How does an antibody grip a greasy, aromatic pocket whose rim is dotted with acidic side chains? That is the chemical problem posed by this bacterial nuclear transport factor 2 family protein. All structures and outcomes here are computed predictions, plausible but untested by experiment.

Target sequence: MISRKAGDRFAREWEASWNSHDIDRIIGHYAEDVVLVSPIAGELLGDPEVRGIEPVRQYFTKGLQAYPDLRFEVLDVLCGVDSIVLHYVNQNGTRASEFMQLDPEGKVVRMVAHYSDTERGV

Starting antibody Fv: VH: EVQLVESGGGLVQPGGSLRLSCAASGFTISNRYIHWVRQAPGKGLEWVASIYPSSGSTSYADSVKGRFTISADTSKNTAYLQMNSLRAEDTAVYYCARSGRSGYYDAFFPGIGPFDYWGQGTLVTVSS VL: DIQMTQSPSSLSASVGDRVTITCRASQSIGKFLAWYQQKPGKAPKLLIYSATSLQSGVPSRFSGSRSGTDFTLTISSLQPEDFATYYCQQLLIFPLTFGQGTKVEIK

Predicted structure:
């Protein structure tokens, strides 16, 4: 069981690393064999799974370069046996939840992005 | 009703400067991208610059980088384009536009919303 | 930078014709594409967003579709008010590039 203290520490550092826009700080929390699952990766790369730390670094780097205003605020952290779910909002008010499977060293081995809805123009 | 009104266009000599304004009404510019798009006579649309006023984040086309500055004054609900070192190829109608909200989301690739409202445009002519 | 290649650059058509305009992205942009209509002397008007979604107030004869990096705007039965220039735009990353435009003219 991931403790609440450990989950909160992870969430705080995850938020800080992303909001620093420092790619090395961000990927330091991910395992070498990490798998990221994202609907947008499927549309952009032809495969919803991004496998391995170097492809994930490249994917995140593209996002940081594309969106210099990208910012996250963690709203809640849910802890499981060996995983967490981060519930957060970005700078545009878009909500997301991210399932993260952790290894014994606390590094992310699998990350699955979830989104609540699509927003239409207005 | 949502409106954008450009002003500040006119005739200017090469090397000169102009400041364009985009006055917004019917919405608050703070949490929306505001864009400048230009169209040379008889030509297509060219994106020029964007600002996200609440963060101050800006982006520029390579053709104007270092010469043009986009800015916003949220207290006046107005965006600006400061155009310096103007060249003949900058002659165009300049439109301001806002982004609607994106219809698709990813935490790491949120995208830019479609330009759902445009102003009427203001003509900038750079000629000797 | 992502280039948007639009074709044809112009076409002539009659009222009632089915018109198809294509736009190709130089790399994958997902669904981050919009279509605009511009009449002479006027600002562009948003028709389609997210590649396939019809903007509020736009007639249902307009539709958008996507196959990979190829995007299509279709007008199922051309009306007199549809004679205009049409532009696609990618909205994934800066610079937010437009296609060069397609002028739809009366035959």
């Amino acid at each position: 069981m991931i403790s609440r203290k450990a989950g909160d520490r992870f969430a705080r550092e995850w938020e800080a690393s992303w909001n620093s826009h420092d790619i090395d700080r961000i990927i330091g929390h991910y395992a070498e064999d990490v798998v990221l699952v994202s609907p947008i990766a499927g549309e952009l790369l032809g495969d919803p799974e991004v496998r391995g730390i170097e492809p994930v670094r490249q994917y995140f780097t593209k996002g940081l370069q594309a969106y210099p205003d990208l910012r996250f605020e963690v709203l809640d952290v849910l802890c499981g046996v060996d995983s967490i779910v981060l519930h957060y909002v970005n700078q545009n008010g878009t909500r997301a939840s991210e399932f993260m499977q952790l290894d014994p060293e606390g590094k992310v081995v699998r990350m699955v992005a979830h989104y609540s809805d699509t927003e239409r123009g207005v | 009703e949502v409106q954008l009104v450009e002003s500040g266009g006119g005739l200017v000599q090469p090397g000169g400067s102009l400041r364009l304004s985009c006055a917004a009404s019917g919405f608050t510019i703070s949490n929306r991208y505001i864009h400048w798009v230009r169209q040379a006579p008889g030509k297509g649309l060219e994106w020029v610059a964007s600002i996200y006023p609440s963060s101050g984040s800006t982006s520029y086309a390579d053709s104007v980088k270092g010469r043009f500055t986009i800015s916003a004054d949220t207290s006046k609900n107005t965006a600006y384009l400061q155009m310096n070192s103007l060249r003949a190829e900058d002659t165009a109608v300049y439109y301001c536009a806002r982004s609607g909200r994106s219809g698709y989301y990813d935490a790491f690739f949120p995208g830019i919303g479609p330009f759902d409202y445009w102003g009427q445009g203001t003509l900038v002519t750079v000629s000797s | 930078d992502i280039q948007m290649t639009q074709s044809p650059s112009s076409l002539s058509a009659s009222v009632g014709d089915r018109v198809t305009i294509t736009c190709r992205a130089s790399q994958s942009i997902g669904k981050f594409l919009a279509w605009y209509q511009q009449k002479p002397g006027k600002a562009p008007k948003l028709l389609i967003y997210s590649a396939t979604s019809l903007q509020s107030g736009v007639p249902s004869r307009f539709s958008g579709s996507r196959s990979g990096t190829d995007f299509t705007l279709t007008i199922s039965s051309l009306q007199p008010e549809d004679f205009a220039t049409y532009y696609c735009q990618q909205l994934l990353i800066f610079p937010l590039t437009f296609g060069q435009g397609t002028k739809v003219e009366i035959k």

Binder residues are marked HC (heavy chain) or LC (light chain), and unmarked residues are the target's. Numbering is sequential along each chain. Each design is built on and compared with the reference, the best design so far.

Problem: What does HC G103D do in CDR-H3?

Solution: It scores level with the reference and is not kept. Glycine has no steady partner, while aspartate forms a salt bridge with R120 and a backbone hydrogen bond to T118. HC D106 loses its hydrogen bond to Y115, which may cancel the gain.

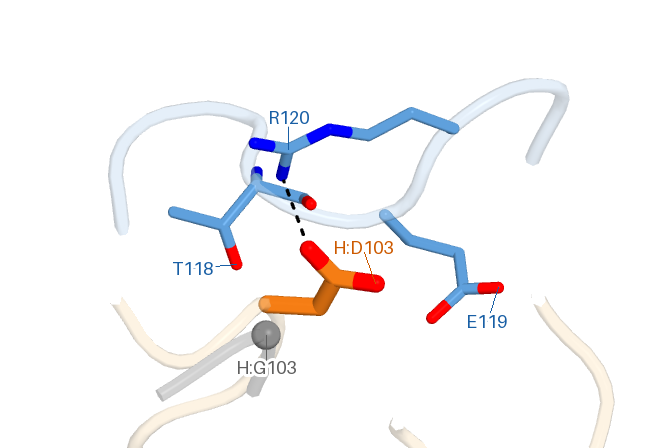
HC G103D beside T118, E119 and R120, with the old side chain gray, the new one orange and target residues blue. Here and below, any dashes link polar atoms that lie close in one sampled model; the text counts only contacts that most of the models share.

Problem: How does HC S55W fare in CDR-H2?

Solution: Predicted affinity is lower, so serine stays. It only grazes D69, and tryptophan may be too bulky here, though the variant has no reliable pose to confirm this.

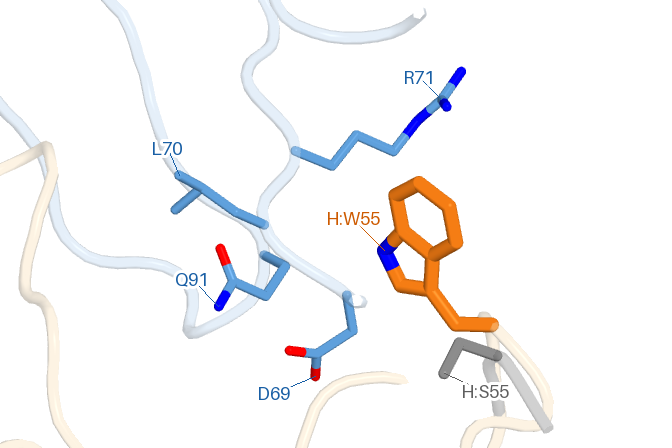
HC S55W with D69, L70, R71 and Q91.

Problem: What comes of pairing HC A107G and HC F109I in CDR-H3?

Solution: The pair scores below the reference and is dropped. HC A107 rests against Y88, and HC F109 against I40, L44, Y59, K62, G63 and Y67. Both mutations remove nonpolar surface, but the new pose is uncertain and their effects cannot be separated.

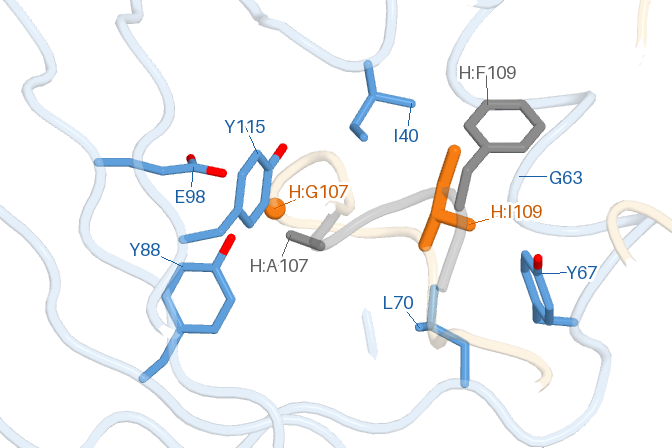
HC A107G and HC F109I among I40, Y67, Y88 and Y115.

Problem: And HC F109I alone?

Solution: It also comes out behind in the prediction, without a dependable pose. Isoleucine is hydrophobic, but its branched shape probably cannot span the patch that the flat ring covers. Phenylalanine stays.

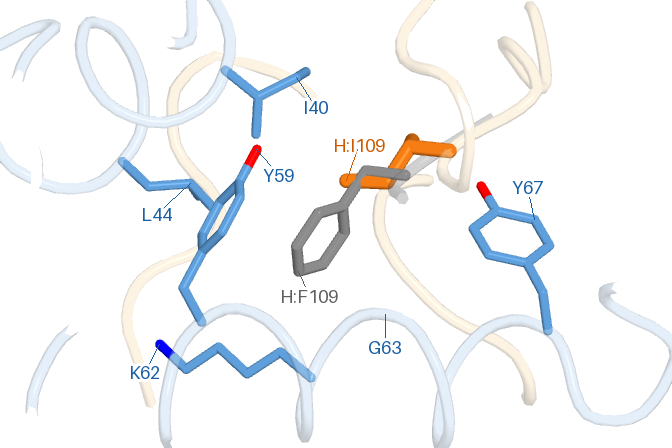
HC F109I among I40, L44, Y59, K62, G63 and Y67.

Problem: What follows from HC Y52R in CDR-H2?

Solution: It is expected to enhance affinity and becomes the reference. Arginine keeps tyrosine's hydrogen bond to N92 and adds a salt bridge to D69, a charge match that likely explains the gain. HC S55 also bonds to D69 and HC Y104 meets E43, while HC D106 loses its bond to Y115.

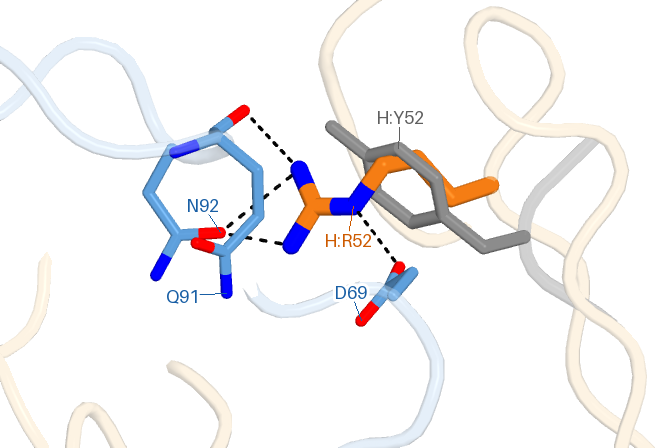
HC Y52R with D69, Q91 and N92.

Problem: How does HC D106H in CDR-H3 compare?

Solution: It scores above the reference and is carried forward. Aspartate hydrogen-bonds to S38 and touches I40, whereas histidine lies against I40 and Y115. A largely neutral ring may be easier to bury here than a carboxylate. Nearby packing shifts, and HC A107 gains a backbone hydrogen bond to N90.

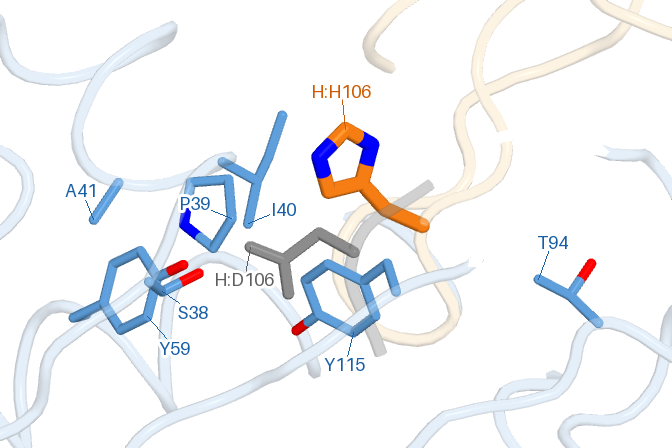
HC D106H with S38, I40, Y59 and Y115.

Problem: What happens with HC A107L, next along the loop?

Solution: Predicted affinity is far lower, and alanine stays. It fits against N90 and Y115 while its backbone bonds to N90. The leucine variant cannot be placed confidently, suggesting too little room.

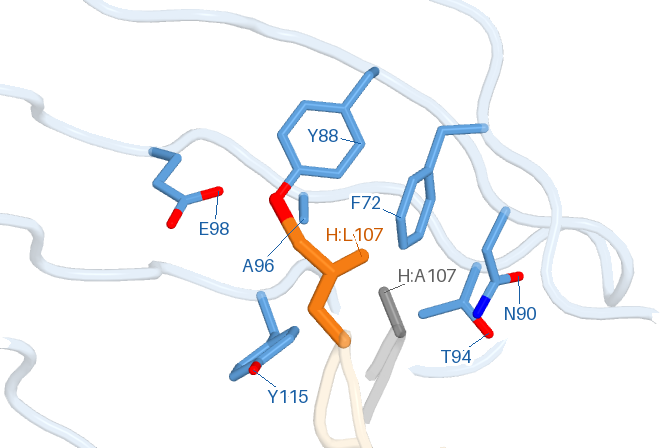
HC A107L among F72, Y88, N90 and Y115.

Problem: What does HC S57L change in CDR-H2?

Solution: Predicted affinity is about the same, so the reference stands. Serine contacts D69, and leucine reaches P68 as well. Lost packing between HC Y105 and E119 may offset that.

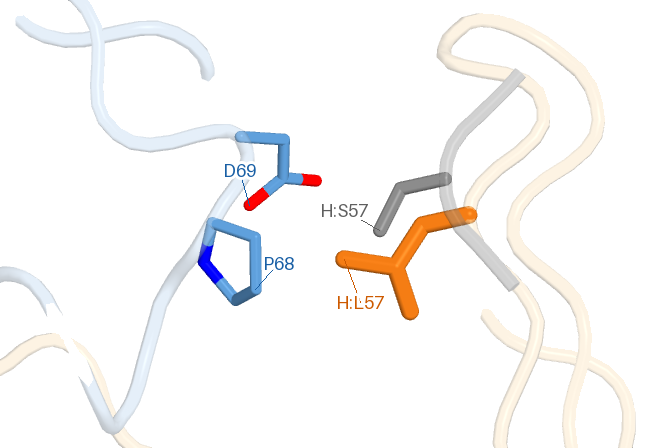
HC S57L beside P68 and D69.

Problem: Where does HC R32N in CDR-H1 leave the design?

Solution: It scores below the reference and is discarded. Arginine only brushes V122, and asparagine has no steady partner, so direct contacts explain little. HC S102 loses its backbone hydrogen bond to E119, and removing positive charge near an acidic surface may matter.

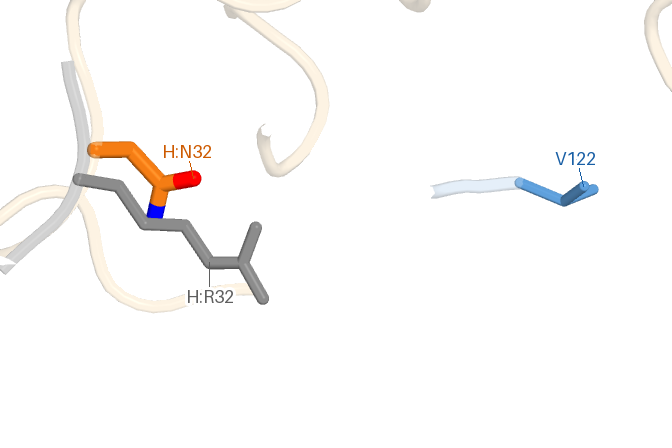
HC R32N with V122.

Problem: What about HC R52Y in CDR-H2 with HC Y104F in CDR-H3?

Solution: Together they are expected to reduce affinity, and neither is kept. HC Y52 touches N92 but lacks arginine's bonds to it and D69. HC F104 lies against D117, giving up tyrosine's contact with I40 and hydrogen bond to E43. The HC G111 backbone bond to Y67 also disappears. The reversion undoes an earlier gain, so the share of HC Y104F is unknown.

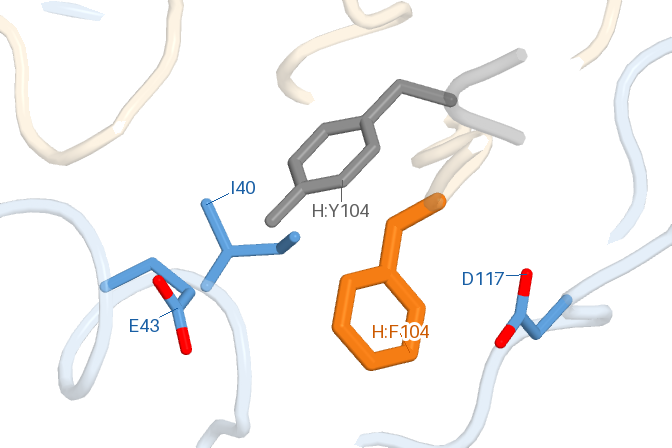
HC Y104F with I40, E43 and D117.

Problem: How do HC T58R in CDR-H2 and LC I93M in CDR-L3 fare together?

Solution: This design comes out ahead in the prediction and becomes the reference. Direct contacts do not explain why: neither residue at HC 58 steadily touches the target, and both at LC 93 rest on A66. Elsewhere, HC Y104 gains contact with N92 and a backbone bond to T94, and HC S102 bonds to E119 through its side chain instead of its backbone. Neither mutation can be credited alone.

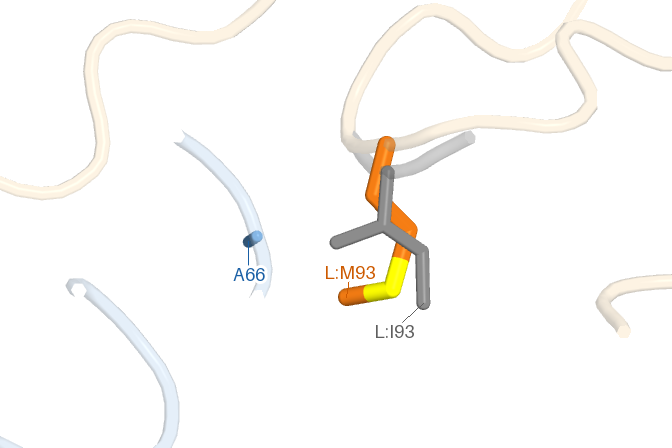
LC I93M beside A66.

Problem: What is the effect of HC G103E in CDR-H3?

Solution: It scores far below the reference, so glycine stays. Glycine skims E119, and glutamate merely skims D117. Although HC R52 gains contacts, hydrogen bonds vanish from HC S102 and LC Y49 to E119, and from HC Y104 to T94. Aspartate is tolerated in the starting design, so glutamate's length or the changed surroundings may matter more than charge alone.

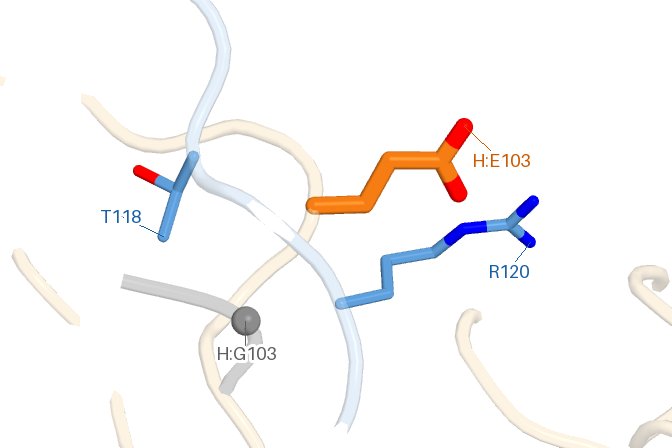
HC G103E with T118 and R120.

Problem: How does the design respond to HC F109T in CDR-H3?

Solution: Predicted affinity is much lower, no trustworthy pose emerges, and the mutation is dropped. Small, polar threonine presumably cannot replace the ring against I40, L44, Y59 and Y67, consistent with the isoleucine result.

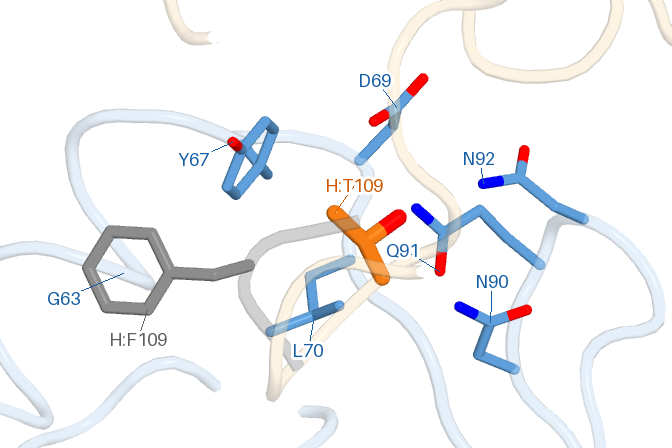
HC F109T laid onto the earlier design's pose, with G63, Y67, L70 and N90.

Problem: What does LC L92R do in CDR-L3?

Solution: It is expected to reduce affinity sharply, and leucine stays. Leucine presses against L44 while its backbone bonds to Y67. The variant's pose is unresolved, but a long, charged side chain probably suits this nonpolar spot poorly.

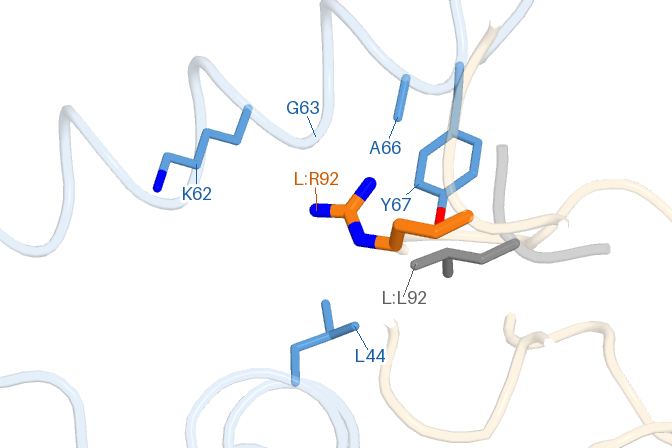
LC L92R with L44, K62, A66 and Y67.

Problem: What results from HC A107Y in CDR-H3?

Solution: It comes out far behind in the prediction and is set aside. Alanine nestles among Y88, N90 and Y115. As with leucine, no convincing pose is found, which again suggests crowding.

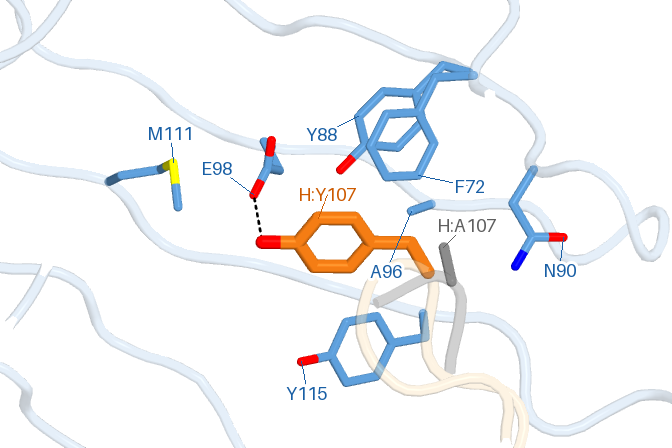
HC A107Y among F72, Y88, N90 and Y115.

Problem: What if HC Y33W in CDR-H1 accompanies HC H106R in CDR-H3?

Solution: The pair scores below the reference and is not adopted. Tryptophan preserves the hydrogen bond to D69 and adds packing there and on P68. Arginine retains contact with I40 and Y115 and adds a salt bridge to E43. However, HC S102 and HC Y104 lose their bonds to E119 and T94, and HC A107 leaves Y88. These losses may outweigh the gains, and either mutation could be responsible.

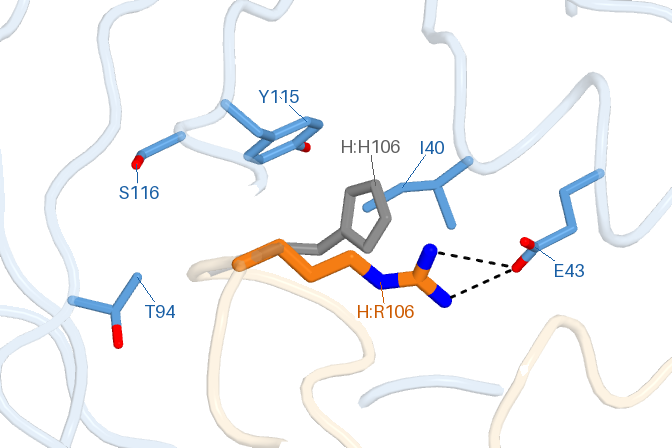
HC H106R with I40, E43, T94 and Y115.

Problem: How does HC R52I in CDR-H2 combine with HC R101I in CDR-H3?

Solution: Predicted affinity is far lower, so both arginines stay. HC I52 loses the D69 salt bridge and only grazes N92. HC 101 has glancing contacts near V122 either way, and the HC S102 and HC Y104 bonds to E119 and T94 vanish again. Losing positive charge is a plausible cause, though neither mutation is isolated.

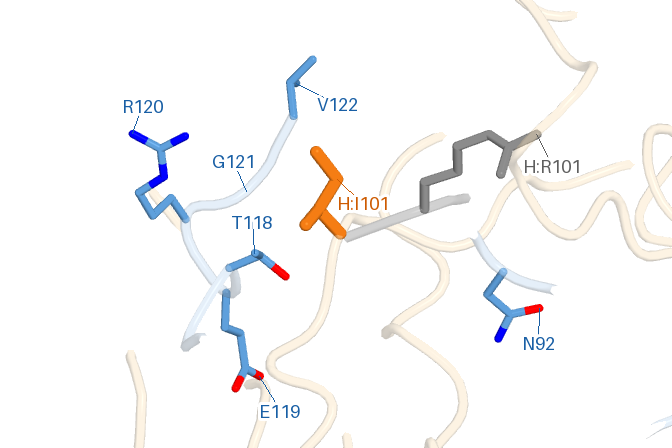
HC R101I with N92, E119, R120 and V122.

The best design overall carries HC Y52R, HC T58R, HC D106H and LC I93M. It scores far above the start, with a confidently modelled interface.

Final sequence: VH: EVQLVESGGGLVQPGGSLRLSCAASGFTISNRYIHWVRQAPGKGLEWVASIRPSSGSRSYADSVKGRFTISADTSKNTAYLQMNSLRAEDTAVYYCARSGRSGYYHAFFPGIGPFDYWGQGTLVTVSS VL: DIQMTQSPSSLSASVGDRVTITCRASQSIGKFLAWYQQKPGKAPKLLIYSATSLQSGVPSRFSGSRSGTDFTLTISSLQPEDFATYYCQQLLMFPLTFGQGTKVEIK

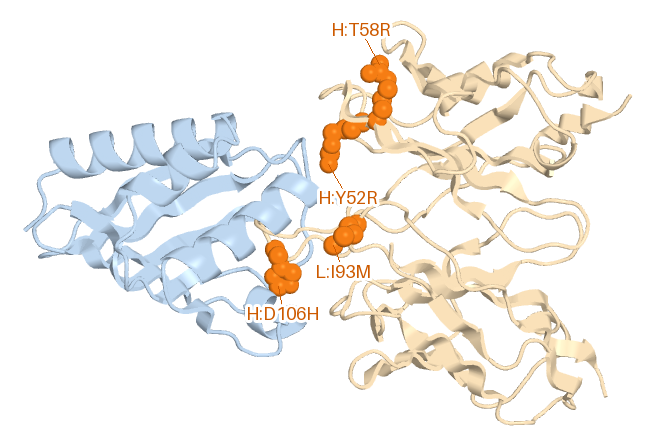
The final complex, with the target pale blue, the binder pale orange and side chains that differ from the start as orange spheres.

For the pocket, the predictions favor a closely fitted CDR-H3: histidine over aspartate at HC 106, small alanine at HC 107 and an aromatic ring at HC 109. HC F108, never varied, sits against W18, Y59 and F60, and nonpolar LC L92 covers L44.

At the acidic rim, they favor arginine at HC 52 facing D69, with hydrogen bond donors at HC 33 and HC 55, and appear to reward keeping the bonds to E119 and T94. They argue against bulk at HC 55 or HC 107, smaller side chains at HC 109, asparagine at HC 32, glutamate at HC 103 and arginine at LC 92. New contacts seem to help only when the surrounding fit largely survives.